The target was a bacterial LGFP repeat-containing protein.

Target sequence: MSSIDDKWQTTQWIGPPVDAGGGINEGPNPDGRGRSRDFQNGTIEWSPQTGAHEVHGAIRDHYAQLGGPGSFLGYPLTDETGTPDGIGRYNHFEYGSIYWTPDTGAHEVHGAIREYWAQHGWERSKFRYPLSDEVGPSPAYRYNRFQGGILNWTPAGGVHEAVPIDDG

Starting minibinder sequence: QNNPMTEKEFQQVVNFHKTLPMEELVEFLGPKDGKYKENREKAAKLLKEDPERLEKFAAALVSGDAEAAKEEYEKMLQ

Co-folded model of the target and the binder:
Amino acid sequence: MSSIDDKWQTTQWIGPPVDAGGGINEGPNPDGRGRSRDFQNGTIEWSPQTGAHEVHGAIRDHYAQLGGPGSFLGYPLTDETGTPDGIGRYNHFEYGSIYWTPDTGAHEVHGAIREYWAQHGWERSKFRYPLSDEVGPSPAYRYNRFQGGILNWTPAGGVHEAVPIDDG
Amino acid sequence: QNNPMTEKEFQQVVNFHKTLPMEELVEFLGPKDGKYKENREKAAKLLKEDPERLEKFAAALVSGDAEAAKEEYEKMLQ
Repeated sequence: MSSIDDKWQTTQWIGPPVDAGGGINEGPNPDGRGRSRDFQNGTIEWSPQTGAHEVHGAIRDHYAQLGGPGSFLGYPLTDETGTPDGIGRYNHFEYGSIYWTPDTGAHEVHGAIREYWAQHGWERSKFRYPLSDEVGPSPAYRYNRFQGGILNWTPAGGVHEAVPIDDG
Repeated sequence: QNNPMTEKEFQQVVNFHKTLPMEELVEFLGPKDGKYKENREKAAKLLKEDPERLEKFAAALVSGDAEAAKEEYEKMLQ
């Protein structure tokens, strides 16, 4: 039995495996690192380095849109988890995170902006939840929009709040 | 200081903000549901109308000095 099957046994709410065209849908990922299996209510992703973790709902949809485990995020390091404030959900991945609330939708934060946000308290910081993926006009200017403001990054400036307004 | 932003890269930042839809520029300037949305709308309008203000604001954004960007924003509200 695979590590995904073991994880599924403790994740019964995810439902039965989805039969994509009548076949078994667990298979090796094209990256050569791990395996994936779709279920009625989510996906379980596995690698030797990360173990098996589930991704579901809007976070799963966004993760798939970004390219899933083959994306810059890599494999999930956590199951989908509720935030301490009870409002949102998240998964942490090898190289980033996706956070979701009903008001914001699912958005990724990674790299230096994620590190700054984490150091200031994640969703409990003044920034709260992300409203966009990381975007920008070039590799030299990146930002995420958050409910409480904008975090941007440049090579010279590092990460800082774009316009530090106290609008509490 | 690592690789400073080139003039071409800086002009990409300026043009990026110049071409944002007004609603997105307003949301770039501060919290989406904050108290002072009217101030952000005023500042966004000035940034759209005045290339010299936009360049100063973009310079502050790329400098790593968040107080500089705040100062440029506050000037637009006077």

All structures and binding effects described here, however plausible, were computed rather than measured.

The first step made the binder swaps Q1L and M5W, and predicted binding was far weaker. Loop residue Q1 had only grazed target A156, while M5 had rested against target A140. A rigid indole may have fitted poorly where flexible methionine had lain, but the variant could not be placed reliably on the target. The starting design remained the baseline.

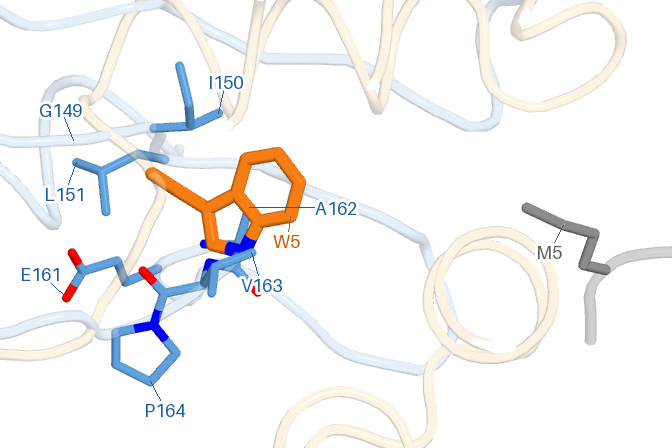
M5W laid onto the baseline pose, with target I150, A162 and V163; the old side chain is gray, the new one orange and target residues blue. Each close-up shows one of several predicted models, with close polar atoms joined by dashes; the text goes by what most predictions agree on, which may be fewer bonds.

With K35R and V62Y, the binder was predicted to bind much more weakly. Loop position 35 lost its backbone hydrogen bond to target D167. In helix 4, position 62 kept its backbone hydrogen bond to target T154, but the tyrosine leaned on that threonine, whereas valine had packed against target Y141. Either loss could have mattered, and neither swap was kept.

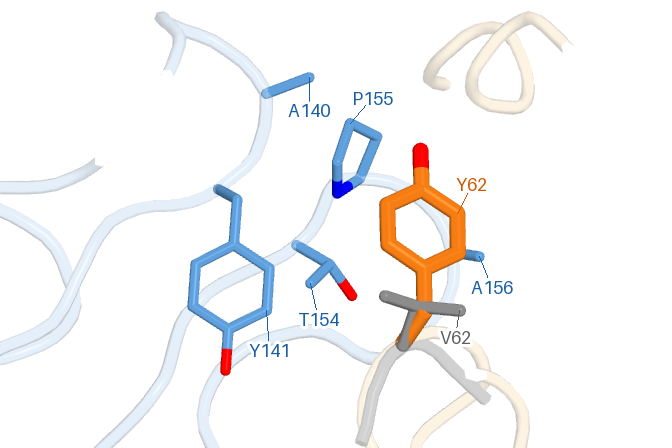
V62Y with target Y141 and T154.

The pair Q1I and K32R was predicted to be helpful. I1 made no lasting contact with the target. In its loop, K32 had touched target L131 and shared a backbone hydrogen bond with target Q147; R32 instead sat near the like charge of target R145. Binder F28 also lost touch with target A162. These contacts did not explain the gain, but both swaps entered the baseline.

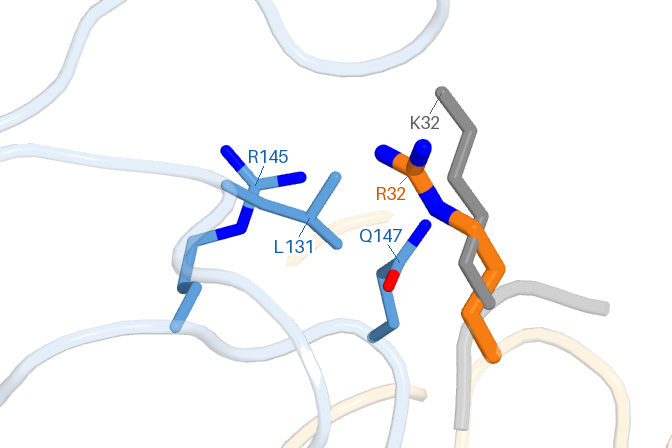
K32R with target L131, R145 and Q147.

Next came F28I and the reversal R32K, which made predicted binding far weaker. In helix 2, F28 had lain against target Y143 and I150; isoleucine kept the tyrosine but traded I150 for target R145. K32 regained target L131, while binder H17 lost its hydrogen bond to target Y141. The shorter, branched side chain may have covered this hydrophobic patch less well. The baseline stood.

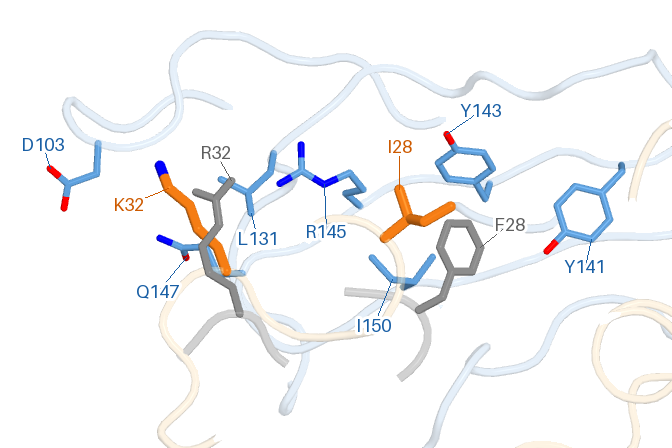
F28I and R32K with target L131, Y143, R145 and I150.

Combining R40K with F57T was predicted to be very harmful. R40 in helix 3 had formed a salt bridge with target D167, and F57 in helix 4 had covered target V163. Lysine preserved the charge without arginine's broad hydrogen-bonding group, and threonine offered much less nonpolar surface. With no dependable model of the complex, these remained possible causes only. Both swaps were dropped.

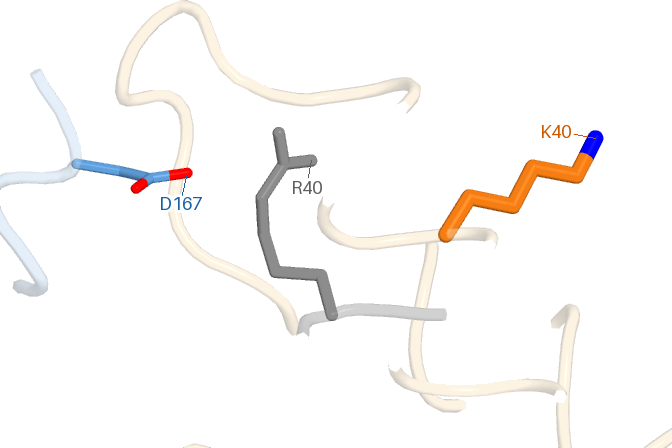
R40K laid onto the baseline pose, with target D167.

The variant carrying L20F and E27W was predicted to bind far more weakly. Loop residue L20 had merely brushed target Y143, but E27 in helix 2 had paired with the positive charge of target R145. Tryptophan could not supply that salt bridge, a plausible cost, although the new binding arrangement was uncertain. The baseline was unchanged.

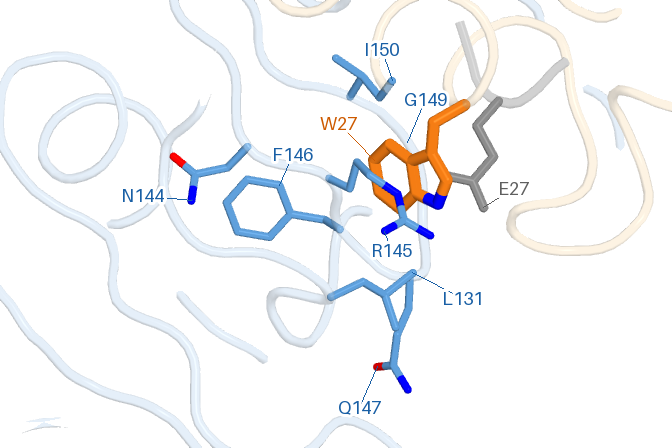
E27W laid onto the baseline pose, with target R145 and Q147.

Predicted binding fell sharply with F28I and D33T. I28 touched target Y143 but again missed target I150, and binder H17 again lost its hydrogen bond to target Y141. Neutral threonine also removed the salt bridge between loop residue D33 and target R128. The result fitted a preference for phenylalanine at 28 without isolating it, and the pair was discarded.

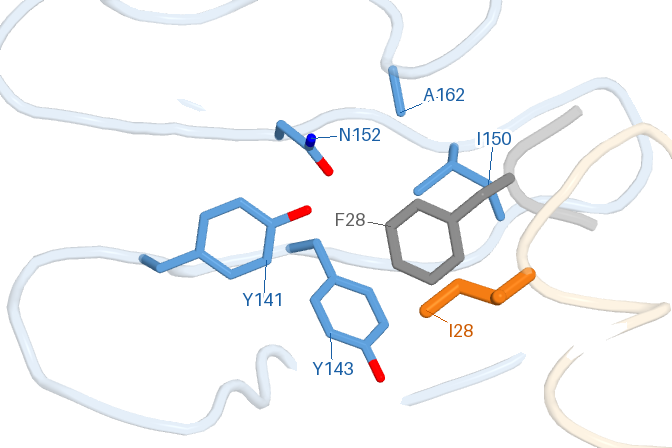
F28I with target Y141, Y143 and I150.

The next step, L61P with G64A, was predicted to be strongly harmful. L61 in helix 4 had contacted target A162 and hydrogen-bonded through its backbone to target H160, while loop residue G64 had skimmed target G157 and H160. Proline may have distorted the helix, or alanine strained the loop, but no trustworthy pose emerged to show either. Neither was retained.

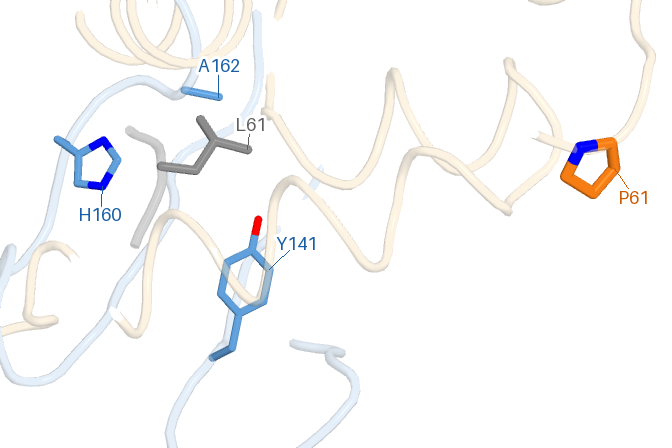
L61P laid onto the baseline pose, with target Y141, H160 and A162.

V13L and E27K together gave much weaker predicted binding. V13 in helix 1 had sat against target Y141, where leucine might have been crowded. Lysine at 27 reversed the charge that had complemented target R145, so repulsion was another candidate. The variant's own contacts could not be established, and the baseline held.

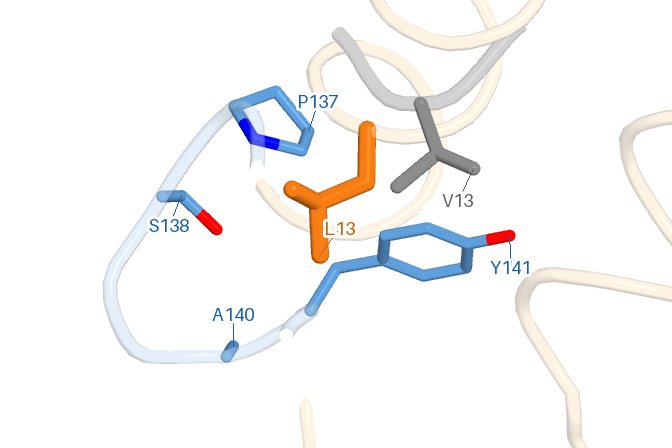
V13L laid onto the baseline pose, with target P137 and Y141.

After F16I and K70L, the design was predicted to bind far more weakly. F16 in helix 1 had spread across target G136, P137 and Y143, whereas K70 in helix 5 had scarcely reached target V163. Flat rings stack well on proline and tyrosine, so losing one seemed the likelier cause, though the variant's placement was unresolved. It was set aside.

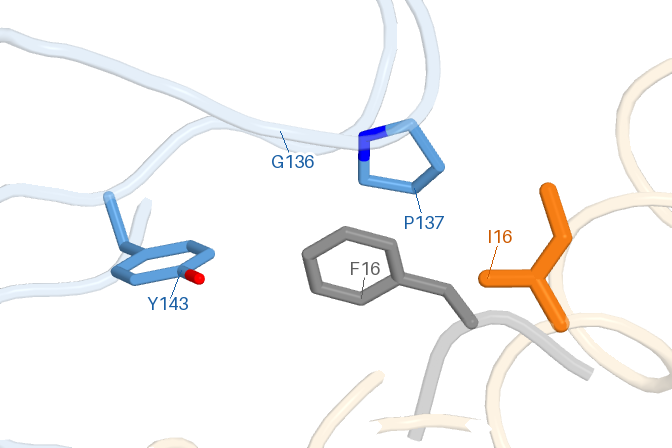
F16I laid onto the baseline pose, with target G136, P137 and Y143.

Pairing F28Y with R32K was predicted to be very harmful. Y28 still met target Y143 and I150 and added a hydrogen bond to target Y141, while binder H17 lost its own bond to that residue. K32 found no stable partner. The added hydroxyl may have suited the patch poorly, but its effect could not be separated from the loss of arginine. The baseline kept F28 and R32.

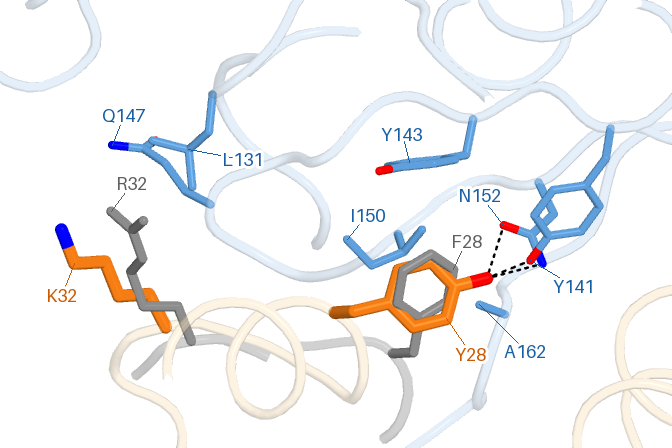
F28Y and R32K with target L131, Y141, Y143 and I150.

For Y36R with V62H, predicted binding was much weaker. Loop residue Y36 had engaged target D167 through packing and a backbone hydrogen bond, and V62 had nestled against target Y141. Both replacements were more polar and may have disrupted that packing, although the complex was too uncertain to tell. Neither went forward.

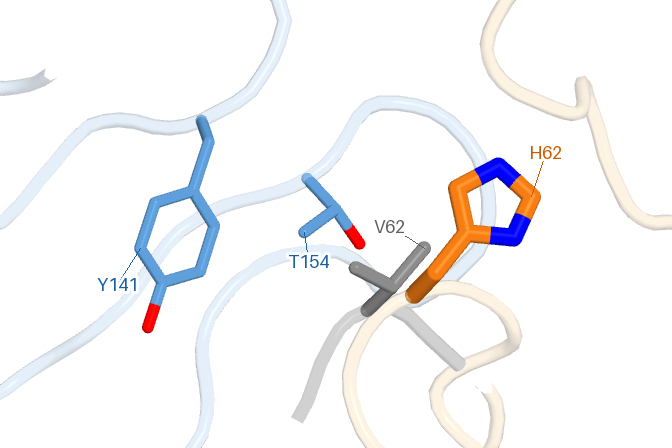
V62H with target Y141 and T154.

The swaps G34N and Y73G were predicted to weaken binding greatly. Loop position 34 lost its faint contact with target D167. In helix 5, Y73 had pressed against target I165, which glycine hardly reached. Binder L29 and L77 now met that isoleucine, apparently without compensating, and glycine may also have loosened the helix. The baseline stayed.

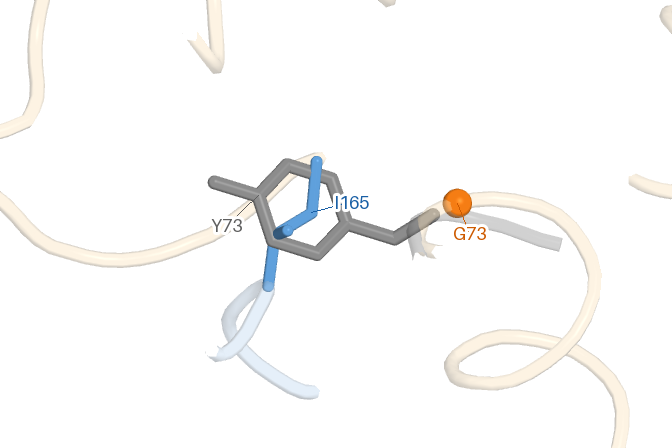
Y73G with target I165.

A step combining F16V and G34K was predicted to be highly harmful. Valine was probably too small to span target G136, P137 and Y143 as F16 had. G34 had little contact with target D167, but its flexibility may have served the loop. No reliable pose supported either explanation, and both swaps were abandoned.

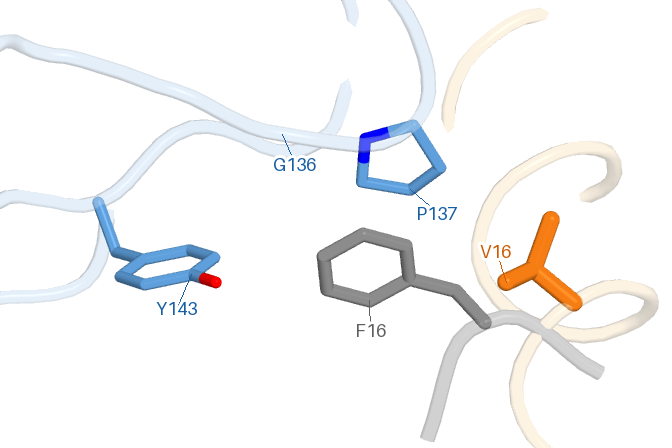
F16V laid onto the baseline pose, with target G136, P137 and Y143.

When F16V was joined by Y73L, the binder was again predicted to bind far more weakly. Smaller aliphatic groups replaced the rings that had covered the patch around target P137 and, separately, target I165. Hydrophobicity alone seemed insufficient at one or both sites, though the new contacts were unclear. The pair was not kept.

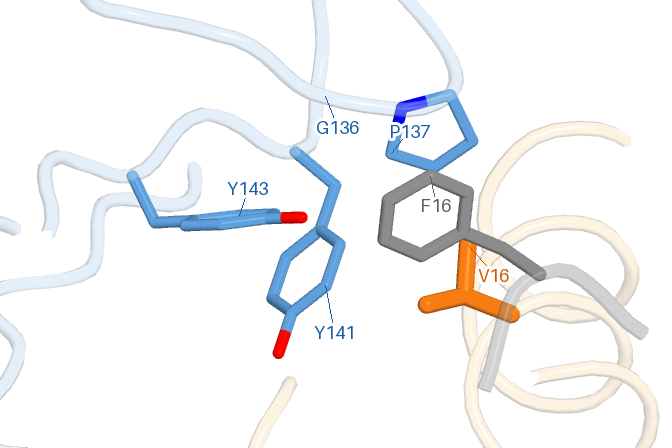
F16V with target G136, P137, Y141 and Y143.

With H17F and A66T, the binder was predicted to bind more tightly. In helix 1, F17 gave up histidine's hydrogen bond to target Y141 but still packed against it, and loop position 66 shifted from target P164 to H160. Binder E9, V13 and F28 gained contacts with target A140, P137 and A162, respectively, while binder L61 and V62 lost their backbone hydrogen bonds to target H160 and T154. Broader packing may have outweighed the lost bonds, though neither swap could be credited alone. Both were kept.

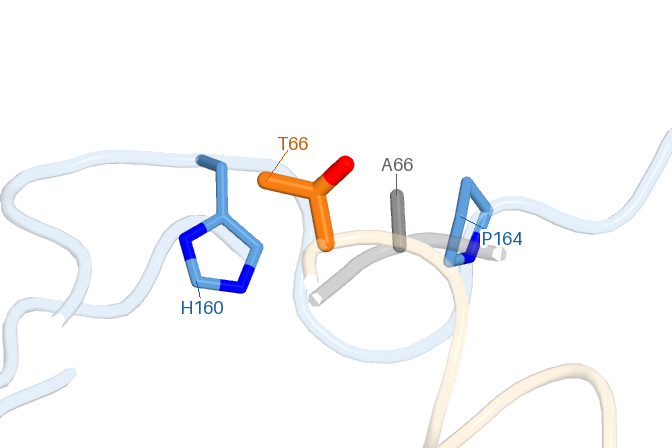
A66T with target H160 and P164.

The best design overall carried Q1I, H17F, K32R and A66T: INNPMTEKEFQQVVNFFKTLPMEELVEFLGPRDGKYKENREKAAKLLKEDPERLEKFAAALVSGDTEAAKEEYEKMLQ

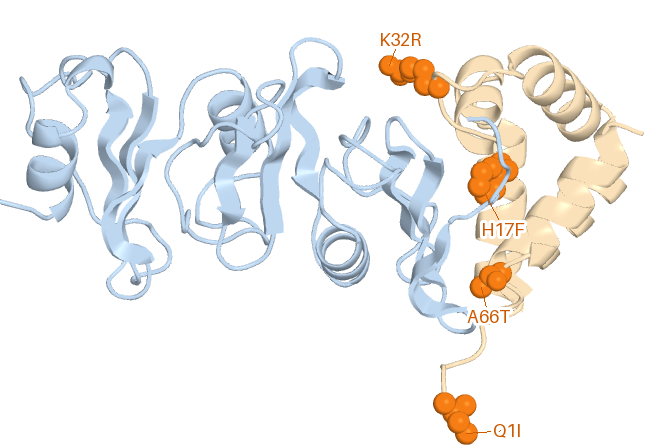
The whole final complex, with the target pale blue, the binder pale orange and side chains that differ from the start as orange spheres.

The predictions favored a binder that covered the target's exposed nonpolar side chains. Phenylalanines at 16, 17 and 28 lay across target P137, Y141, Y143 and I150, with compact V13 and V62 also meeting target Y141. Binder F57, L61 and Y73 extended the packing along target A162, V163 and I165, and T66 rested on target H160. Complementary charges completed the interface: binder E27 faced target R145, and binder R40 faced target D167, which also hydrogen-bonded to the backbone of binder K35 and Y36. Binder R32 ended up against target L131 and Q147.

Because swaps came in pairs, each preference remained an inference. The predictions argued against shrinking the aromatic residues at binder positions 16, 28, 57 and 73, adding a hydroxyl at 28, enlarging 13 or 62, placing proline in helix 4 or disturbing the salt bridges. They appeared to favor close nonpolar fit over keeping every hydrogen bond.